# Mutating a minibinder against a Chloroflexales response regulator

The binder covers one face of a target helix and the loop lying beside it, a surface of exposed hydrophobic side chains and backbone groups with charged residues around the edge. The target is a response regulator from Chloroflexales, possibly a single domain of the full protein, and the binder is a helical miniprotein of 63 residues.

Target sequence: MASVLIVEDDWMHRDFLVRLLQIKGYEVRVAVSGEDAISDIGHHMPDAVVLDMGLPGISGYQVAHMIRTGAETNQIPIIALTAFALSEDYDRAMKAGCNAFETKPVDLDALHAKLQSLIAQRSASIS

Starting binder sequence: RKKLTREQIRLLYLVRMSDETMREFLGDEEEFRRIKKEKDEIKRALKKRGLPFNKENIMEYLA

Structure prediction before any mutation:
């Protein structure tokens, strides 16, 4: 069972993401801030992170960067969530170390497909 | 750019699920039938305009 950390401060988007990924068979954990996300990853490394770029406080871009600089965390797949699908948002997310992105409100089937692909790619590389 | 209410955003998430997933998510057959009726109404309205059933067109319809 793959584990996913969802980092999202908006309760409605968070509720849909959590419950639908649980229906898809993921073990889901939640962080409501970038600070909480870093703390959670430090205690228990997830198989992937779904990360809102527009977090209050430390931004999703800063969180992605911190994940990429950690010795044990630097290969964790990260899917960025953005409010806008501009090319600058995409470029910035990729430069911060994200592997893919989705726009809110999230297409949950598309998100699931990307999670499956990224987690499978990491597992194949490790094996 | 049109804004959706939080109720409309909830509906957008729900109608884009497969019917099977929506039924499981809602857990209530009466609520499923209500939302399914709204989903079918949106599908019919978009079809009359020659528009595909996707996030952008549904958002435009609801707004």
């Amino acid at each position: 069972m793959a584990s996913v950390l969802i980092v999202e401060d908006d309760w409605m988007h968070r509720d849909f993401l959590v419950r639908l990924l649980q229906i898809k068979g993921y073990e889901v954990r939640v962080a409501v801030s970038g600070e909480d996300a870093i703390s959670d990853i430090g205690h228990h490394m997830p198989d992937a992170v779904v990360l809102d770029m527009g977090l209050p406080g430390i931004s999703g871009y800063q969180v992605a960067h911190m994940i990429r600089t950690g010795a044990e965390t630097n290969q964790i797949p990260i899917i960025a969530l953005t409010a806008f699908a501009l090319s600058e948002d995409y470029d910035r997310a990729m430069k911060a170390g994200c592997n893919a992105f989705e726009t809110k409100p999230v297409d949950l089937d598309a998100l699931h497909a990307k999670l499956q692909s990224l987690i499978a790619q990491r597992s194949a590389s490790i094996s | 750019r049109k804004k959706l209410t939080r109720e409309q955003i909830r509906l957008l998430y729900l109608v884009r699920m497969s019917d099977e997933t929506m039924r499981e998510f809602l857990g209530d057959e009466e609520e499923f039938r209500r939302i399914k009726k709204e989903k079918d109404e949106i599908k019919r309205a978009l079809k009359k305009r020659g528009l595909p059933f996707n996030k952008e067109n549904i958002m435009e319809y609801l707004a």

All structures and binding effects here are computed predictions, not experimental measurements. Each candidate is made from, and compared with, the working design, meaning the best one so far.

## 1. Ile9→Thr and Tyr13→Trp

Both mutations are in the binder's first helix. Ile9 rests on target Met12. Tyr13 lies against target His13, Phe16, Pro105 and Val106, with hydrogen bonds to His13 and the Val106 backbone.

Predicted affinity rises, and this becomes the working design. Thr9 still touches Met12. Trp13 gives up the hydrogen bonds but reaches target Leu17, Leu20 and Lys104. The larger indole probably fills the hydrophobic space between helix and loop more fully, although this candidate alone cannot separate the two mutations.

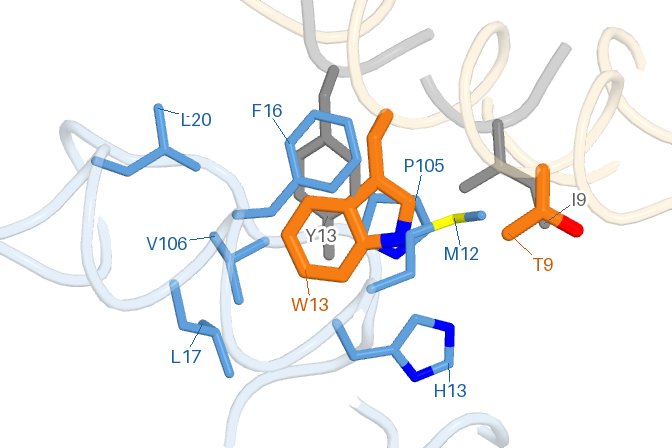
Tyr13→Trp and Ile9→Thr, with old side chains in gray, new ones in orange, and target residues including Met12, Phe16 and Leu20 in blue. Here and below, any dashes link polar atoms that lie close in one sampled model; the description keeps to bonds found in a majority of the models.

## 2. Trp13→Tyr

Binder Trp13, which spans the target helix and loop, returns to tyrosine while Thr9 stays.

The candidate ranks far worse, so Trp13 is kept. Tyrosine recovers its hydrogen bonds but loses target Leu17, Leu20 and Lys104. This isolates position 13 and suggests that broad nonpolar burial is worth more here than those bonds.

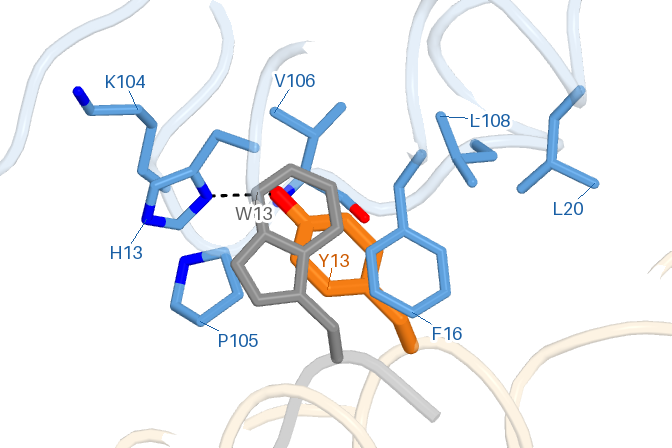
Trp13→Tyr among target His13, Phe16, Leu20, Pro105 and Val106.

## 3. Trp13→Tyr, Phe25→Tyr and Asn54→Asp

The same reversion comes with two other binder mutations. Phe25, in the second helix, touches target Phe16, Arg19 and Ile23, while the loop residue Asn54 has no lasting contact.

The modelled interaction gets much weaker, and nothing is carried forward. Tyr25 gains a hydrogen bond to target Asp15 but leaves Ile23, and Asp54 stays out of contact. Tyr13 again misses the target leucines, which could account for the loss by itself.

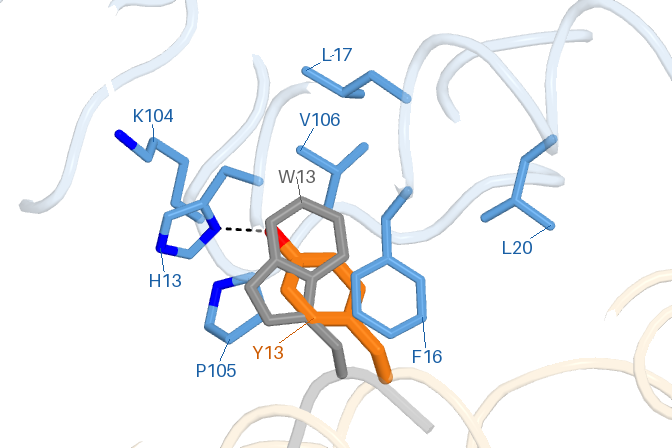
Trp13→Tyr beside target His13, Phe16, Leu17 and Leu20.

## 4. Leu12→Ala, Met17→Gln and Lys48→Ala

Binder Leu12 sits against target Pro105. Met17, in the loop after the first helix, touches target Phe16 and Leu20. Lys48, in the third helix, makes no stable contact.

This combination ranks better, and all three mutations enter the working design. Gln17 stays on Leu20 and hydrogen bonds to the backbone of target Val106 and Leu108. Ala12 only grazes Pro105, which binder Met59 now meets, and binder Arg6 loses its salt bridge to target Asp10. An amide pairing with exposed backbone is a plausible source of the gain, but no mutation is tested alone.

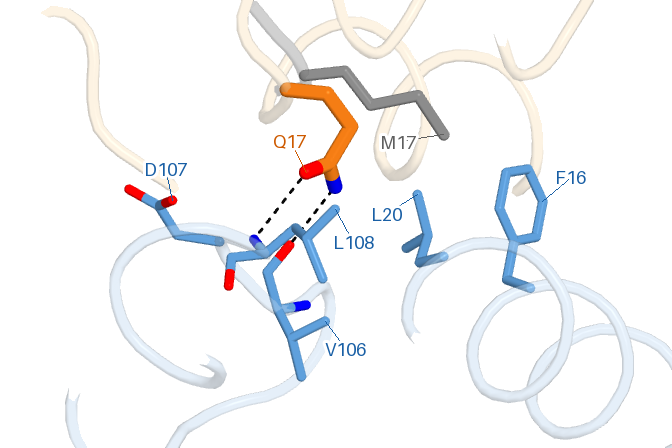
Met17→Gln with target Phe16, Leu20, Val106 and Leu108.

## 5. Arg10→Tyr, Ala12→Met and Trp13→Tyr

Along the binder's first helix, Arg10 lies on target Phe16, Ala12 brushes Pro105, and Trp13 fills the space between helix and loop.

Predicted affinity falls sharply, leaving the working design as it is. Tyr10 keeps the Phe16 contact and Met12 reaches Pro105, but Tyr13 loses target Leu17, Leu20, Lys104 and Val106. Extra bulk nearby apparently cannot replace the indole.

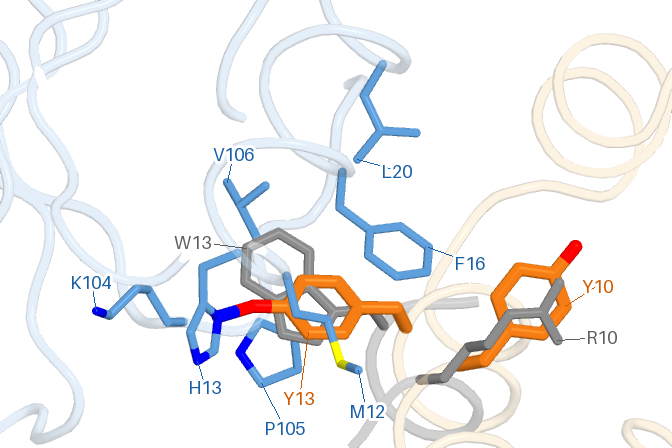
Trp13→Tyr and Arg10→Tyr near target Met12, His13, Phe16 and Pro105.

## 6. Arg1→Thr and Arg16→Phe

Arg1, at the binder's N-terminus, grazes target Phe84. Arg16, late in the first helix, hydrogen bonds to the backbone of target Pro105.

The pair ranks worse and is dropped. Thr1 has no lasting contact, and the new phenylalanine leans on Pro105 without the hydrogen bond. This edge of the target loop may prefer a polar donor, though the terminal mutation could also contribute.

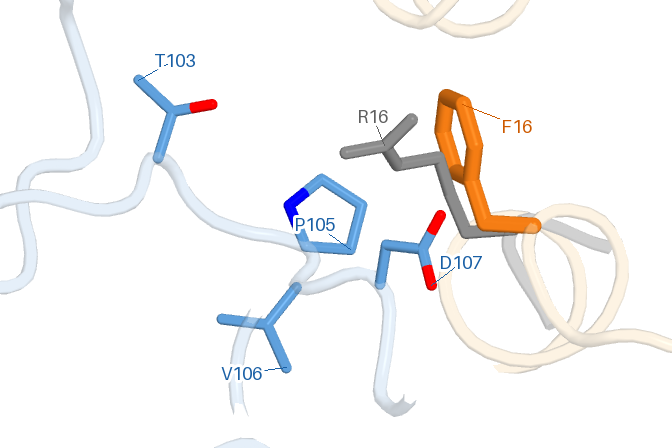
Arg16→Phe next to target Thr103, Pro105, Val106 and Asp107.

## 7. Arg6→His, Arg10→Ile and Glu56→Ile

Binder Arg6 and Arg10 rest on target Met12 and Phe16, respectively. Glu56, in the fourth helix, just reaches target Ala85.

The modelled interaction gets weaker, so the working design stands. His6 and Ile10 keep the same partners, while Ile56 has no steady contact. These small differences do not explain the result.

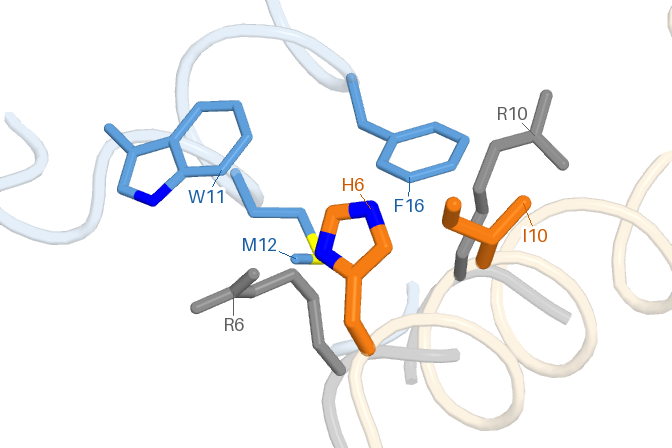
Arg6→His and Arg10→Ile with target Trp11, Met12 and Phe16.

## 8. Trp13→Gly

This mutation removes the binder side chain that touches target His13, Phe16, Leu17 and Leu20 on one side and Lys104 through Val106 on the other.

Predicted affinity falls a long way, and Trp13 stays. Glycine makes only glancing contact, and binder Arg10 leaves target Phe16 to sit near the like-charged target Arg19. Lost burial is the likely main cost, and glycine may also loosen the helix.

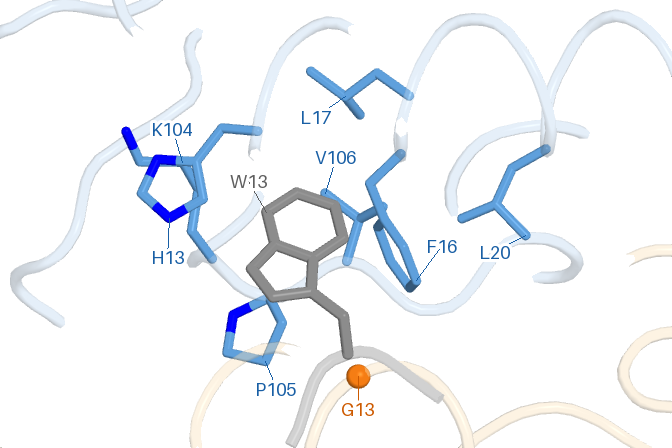
Trp13→Gly amid target His13, Phe16, Leu17, Leu20 and Pro105.

## 9. Ala12→Phe, Trp13→Tyr and Gln17→Met

Binder Ala12 skims target Pro105, Trp13 reaches across to Leu17 and Leu20, and Gln17 bonds to the target loop's backbone.

The result ranks far worse and is set aside. The binder shifts on the target, with Phe12 against Pro105, Tyr13 off the helix leucines, and Met17 lacking the glutamine's hydrogen bonds. New salt bridges to target Asp10 and Asp109 apparently do not compensate. Tyr13 could explain the loss without the other mutations.

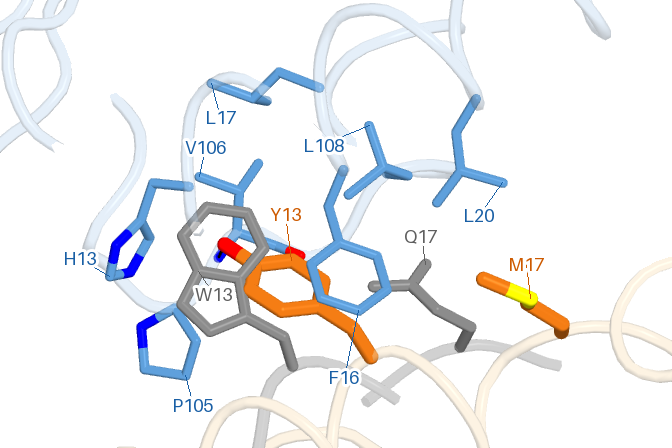
Trp13→Tyr and Gln17→Met with target Phe16, Leu20, Val106 and Leu108.

## 10. Arg10→Met and Arg16→Trp

Two binder arginines change: Arg10, on target Phe16, and Arg16, bonded to the backbone of target Pro105.

The modelled interaction gets far weaker, and both arginines are retained. Met10 still touches Phe16, while Trp16 lies on Pro105 and Asp107 without the backbone bond. As in candidate 6, an aromatic ring seems a poor substitute for a cation beside target Asp107, although Met10 may share the blame.

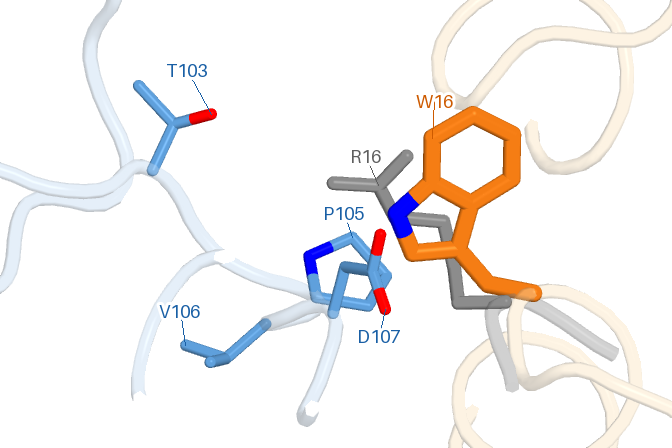
Arg16→Trp alongside target Pro105, Val106 and Asp107.

## 11. Thr9→Ile, Ala12→Leu and Trp13→Tyr

Three binder positions return to their starting residues. Thr9 touches target Met12, Ala12 is at the margin of Pro105, and Trp13 bridges helix and loop.

Predicted affinity falls steeply, so none is kept. Ile9 and Leu12 regain their original contacts, but Tyr13 reaches only target His13, Phe16 and Pro105. The smaller ring is again the likeliest cause.

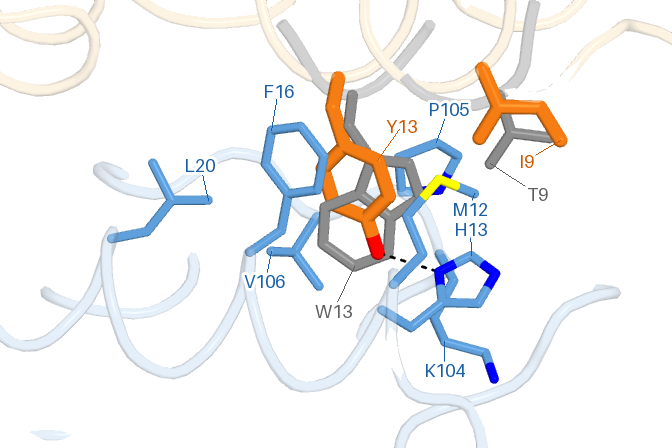
Trp13→Tyr and Thr9→Ile beside target Met12, His13, Phe16 and Pro105.

## 12. Arg6→Pro

Binder Arg6, near the start of the first helix, lies against target Met12.

The ranking is essentially unchanged, and the working design keeps Arg6. Pro6 hardly reaches Met12, suggesting that this contact contributes little. Proline is often tolerated in a helix's first turn, where its missing backbone NH matters less.

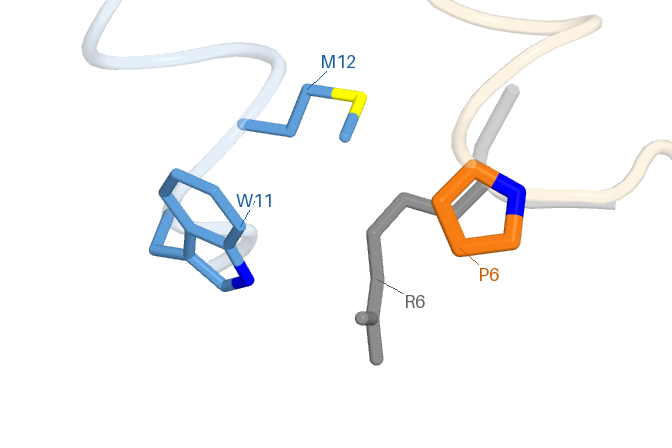
Arg6→Pro near target Trp11 and Met12.

## 13. Phe25→Ile

Binder Phe25 covers target Phe16, Arg19, Leu20 and Ile23, and its backbone hydrogen bonds to Arg19.

This candidate ranks worse and is not adopted. Ile25 keeps the backbone bond and the hydrophobic partners but no longer packs against Arg19. Branching close to the backbone may make it the wrong shape to lie along the arginine's aliphatic stem.

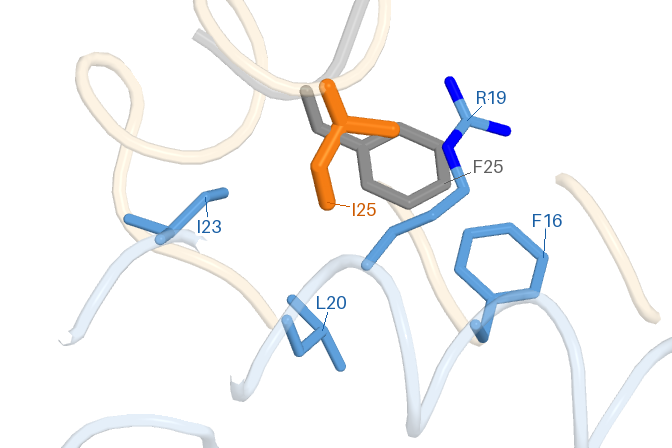
Phe25→Ile facing target Phe16, Arg19, Leu20 and Ile23.

## 14. Lys55→Ala

Lys55, in the binder's fourth helix, hydrogen bonds to the backbone of target Ala83 and Lys104 and lies along Thr103, Lys104 and Pro105.

The modelled interaction gets stronger, and Ala55 joins the working design. Alanine only skims that stretch, but binder Arg16 now packs against Pro105 and Asp107 and forms a salt bridge with Asp107. Removing the lysine may let the binder settle better, or avoid the cost of confining a positive charge near target Lys104.

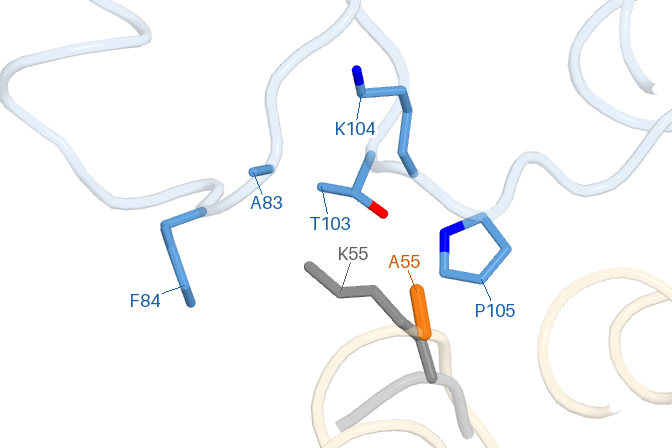
Lys55→Ala with target Ala83, Thr103, Lys104 and Pro105.

## 15. Trp13→Tyr

With Ala55 in place, binder Trp13, still in contact with both target helix and loop, changes to tyrosine.

Predicted affinity falls markedly, and tryptophan remains. Tyr13 hydrogen bonds to target His13 and this time touches Leu20, but it loses Leu17, Lys104 and Val106. The indole's advantage thus seems to lie in its overall coverage, beyond simply reaching Leu20.

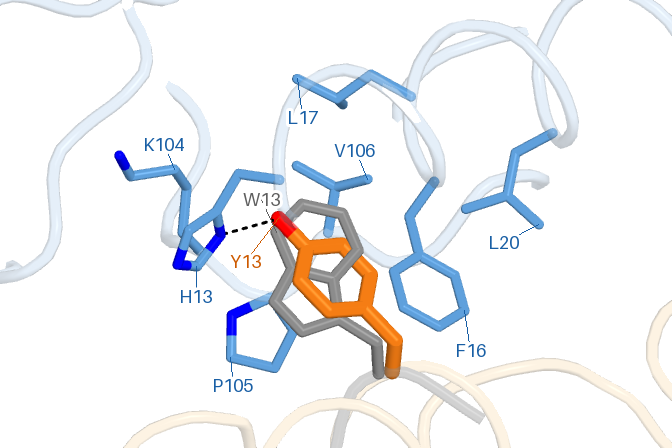
Trp13→Tyr surrounded by target His13, Leu17, Leu20, Lys104 and Val106.

## 16. Phe25→Leu

Leucine replaces the binder ring that lies over target Phe16, Arg19, Leu20 and Ile23.

Predicted affinity holds about level, and Phe25 stays. Leu25 preserves all those contacts, including the packing against Arg19 that isoleucine loses. Shape and reach therefore appear to matter more here than aromaticity.

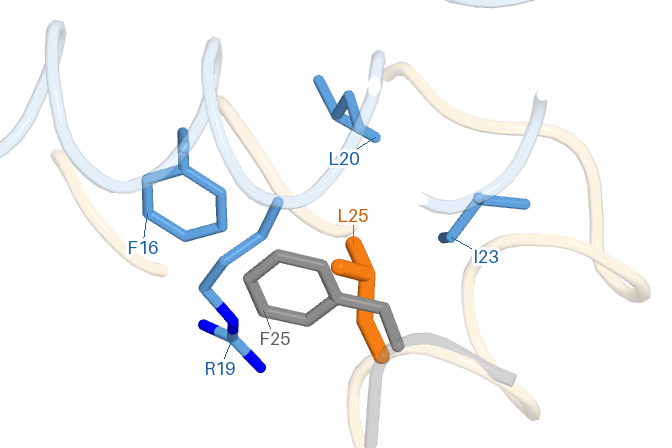
Phe25→Leu against target Phe16, Arg19, Leu20 and Ile23.

## The final design

The best design overall is candidate 14, which ranks far better than the start and has a confidently predicted interface. It carries Ile9→Thr, Leu12→Ala, Tyr13→Trp, Met17→Gln, Lys48→Ala and Lys55→Ala.

Final binder sequence: RKKLTREQTRLAWLVRQSDETMREFLGDEEEFRRIKKEKDEIKRALKARGLPFNAENIMEYLA

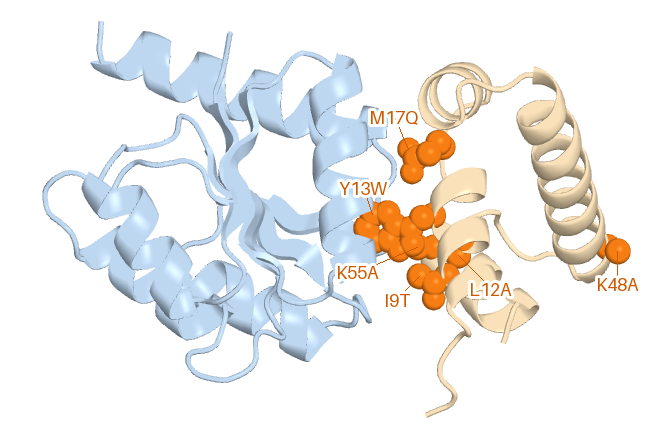
The final complex, with the target in pale blue, the binder in pale orange, and side chains that differ from the start as orange spheres.

## What this target wants from a binder

Above all, the predictions favor tryptophan at binder position 13, filling the space between the target helix (His13, Phe16, Leu17, Leu20) and Lys104 through Val106. At position 25 they favor a hydrophobic side chain that also packs against target Arg19, with phenylalanine and leucine about equal. At position 55 they prefer alanine to lysine, despite the lysine's hydrogen bonds.

Along the target loop, the predictions lean toward polar partners: binder Gln17 for the Val106 and Leu108 backbone, and Arg16 for the Pro105 backbone and Asp107. That evidence comes from combined mutations, as does the case for binder Thr9, Arg10 and Ala12, so it is less certain. Position 6 tolerates proline.

The clearest things to avoid are tyrosine or glycine at position 13 and isoleucine at 25. More tentatively, the predictions also disfavor aromatic rings at position 16.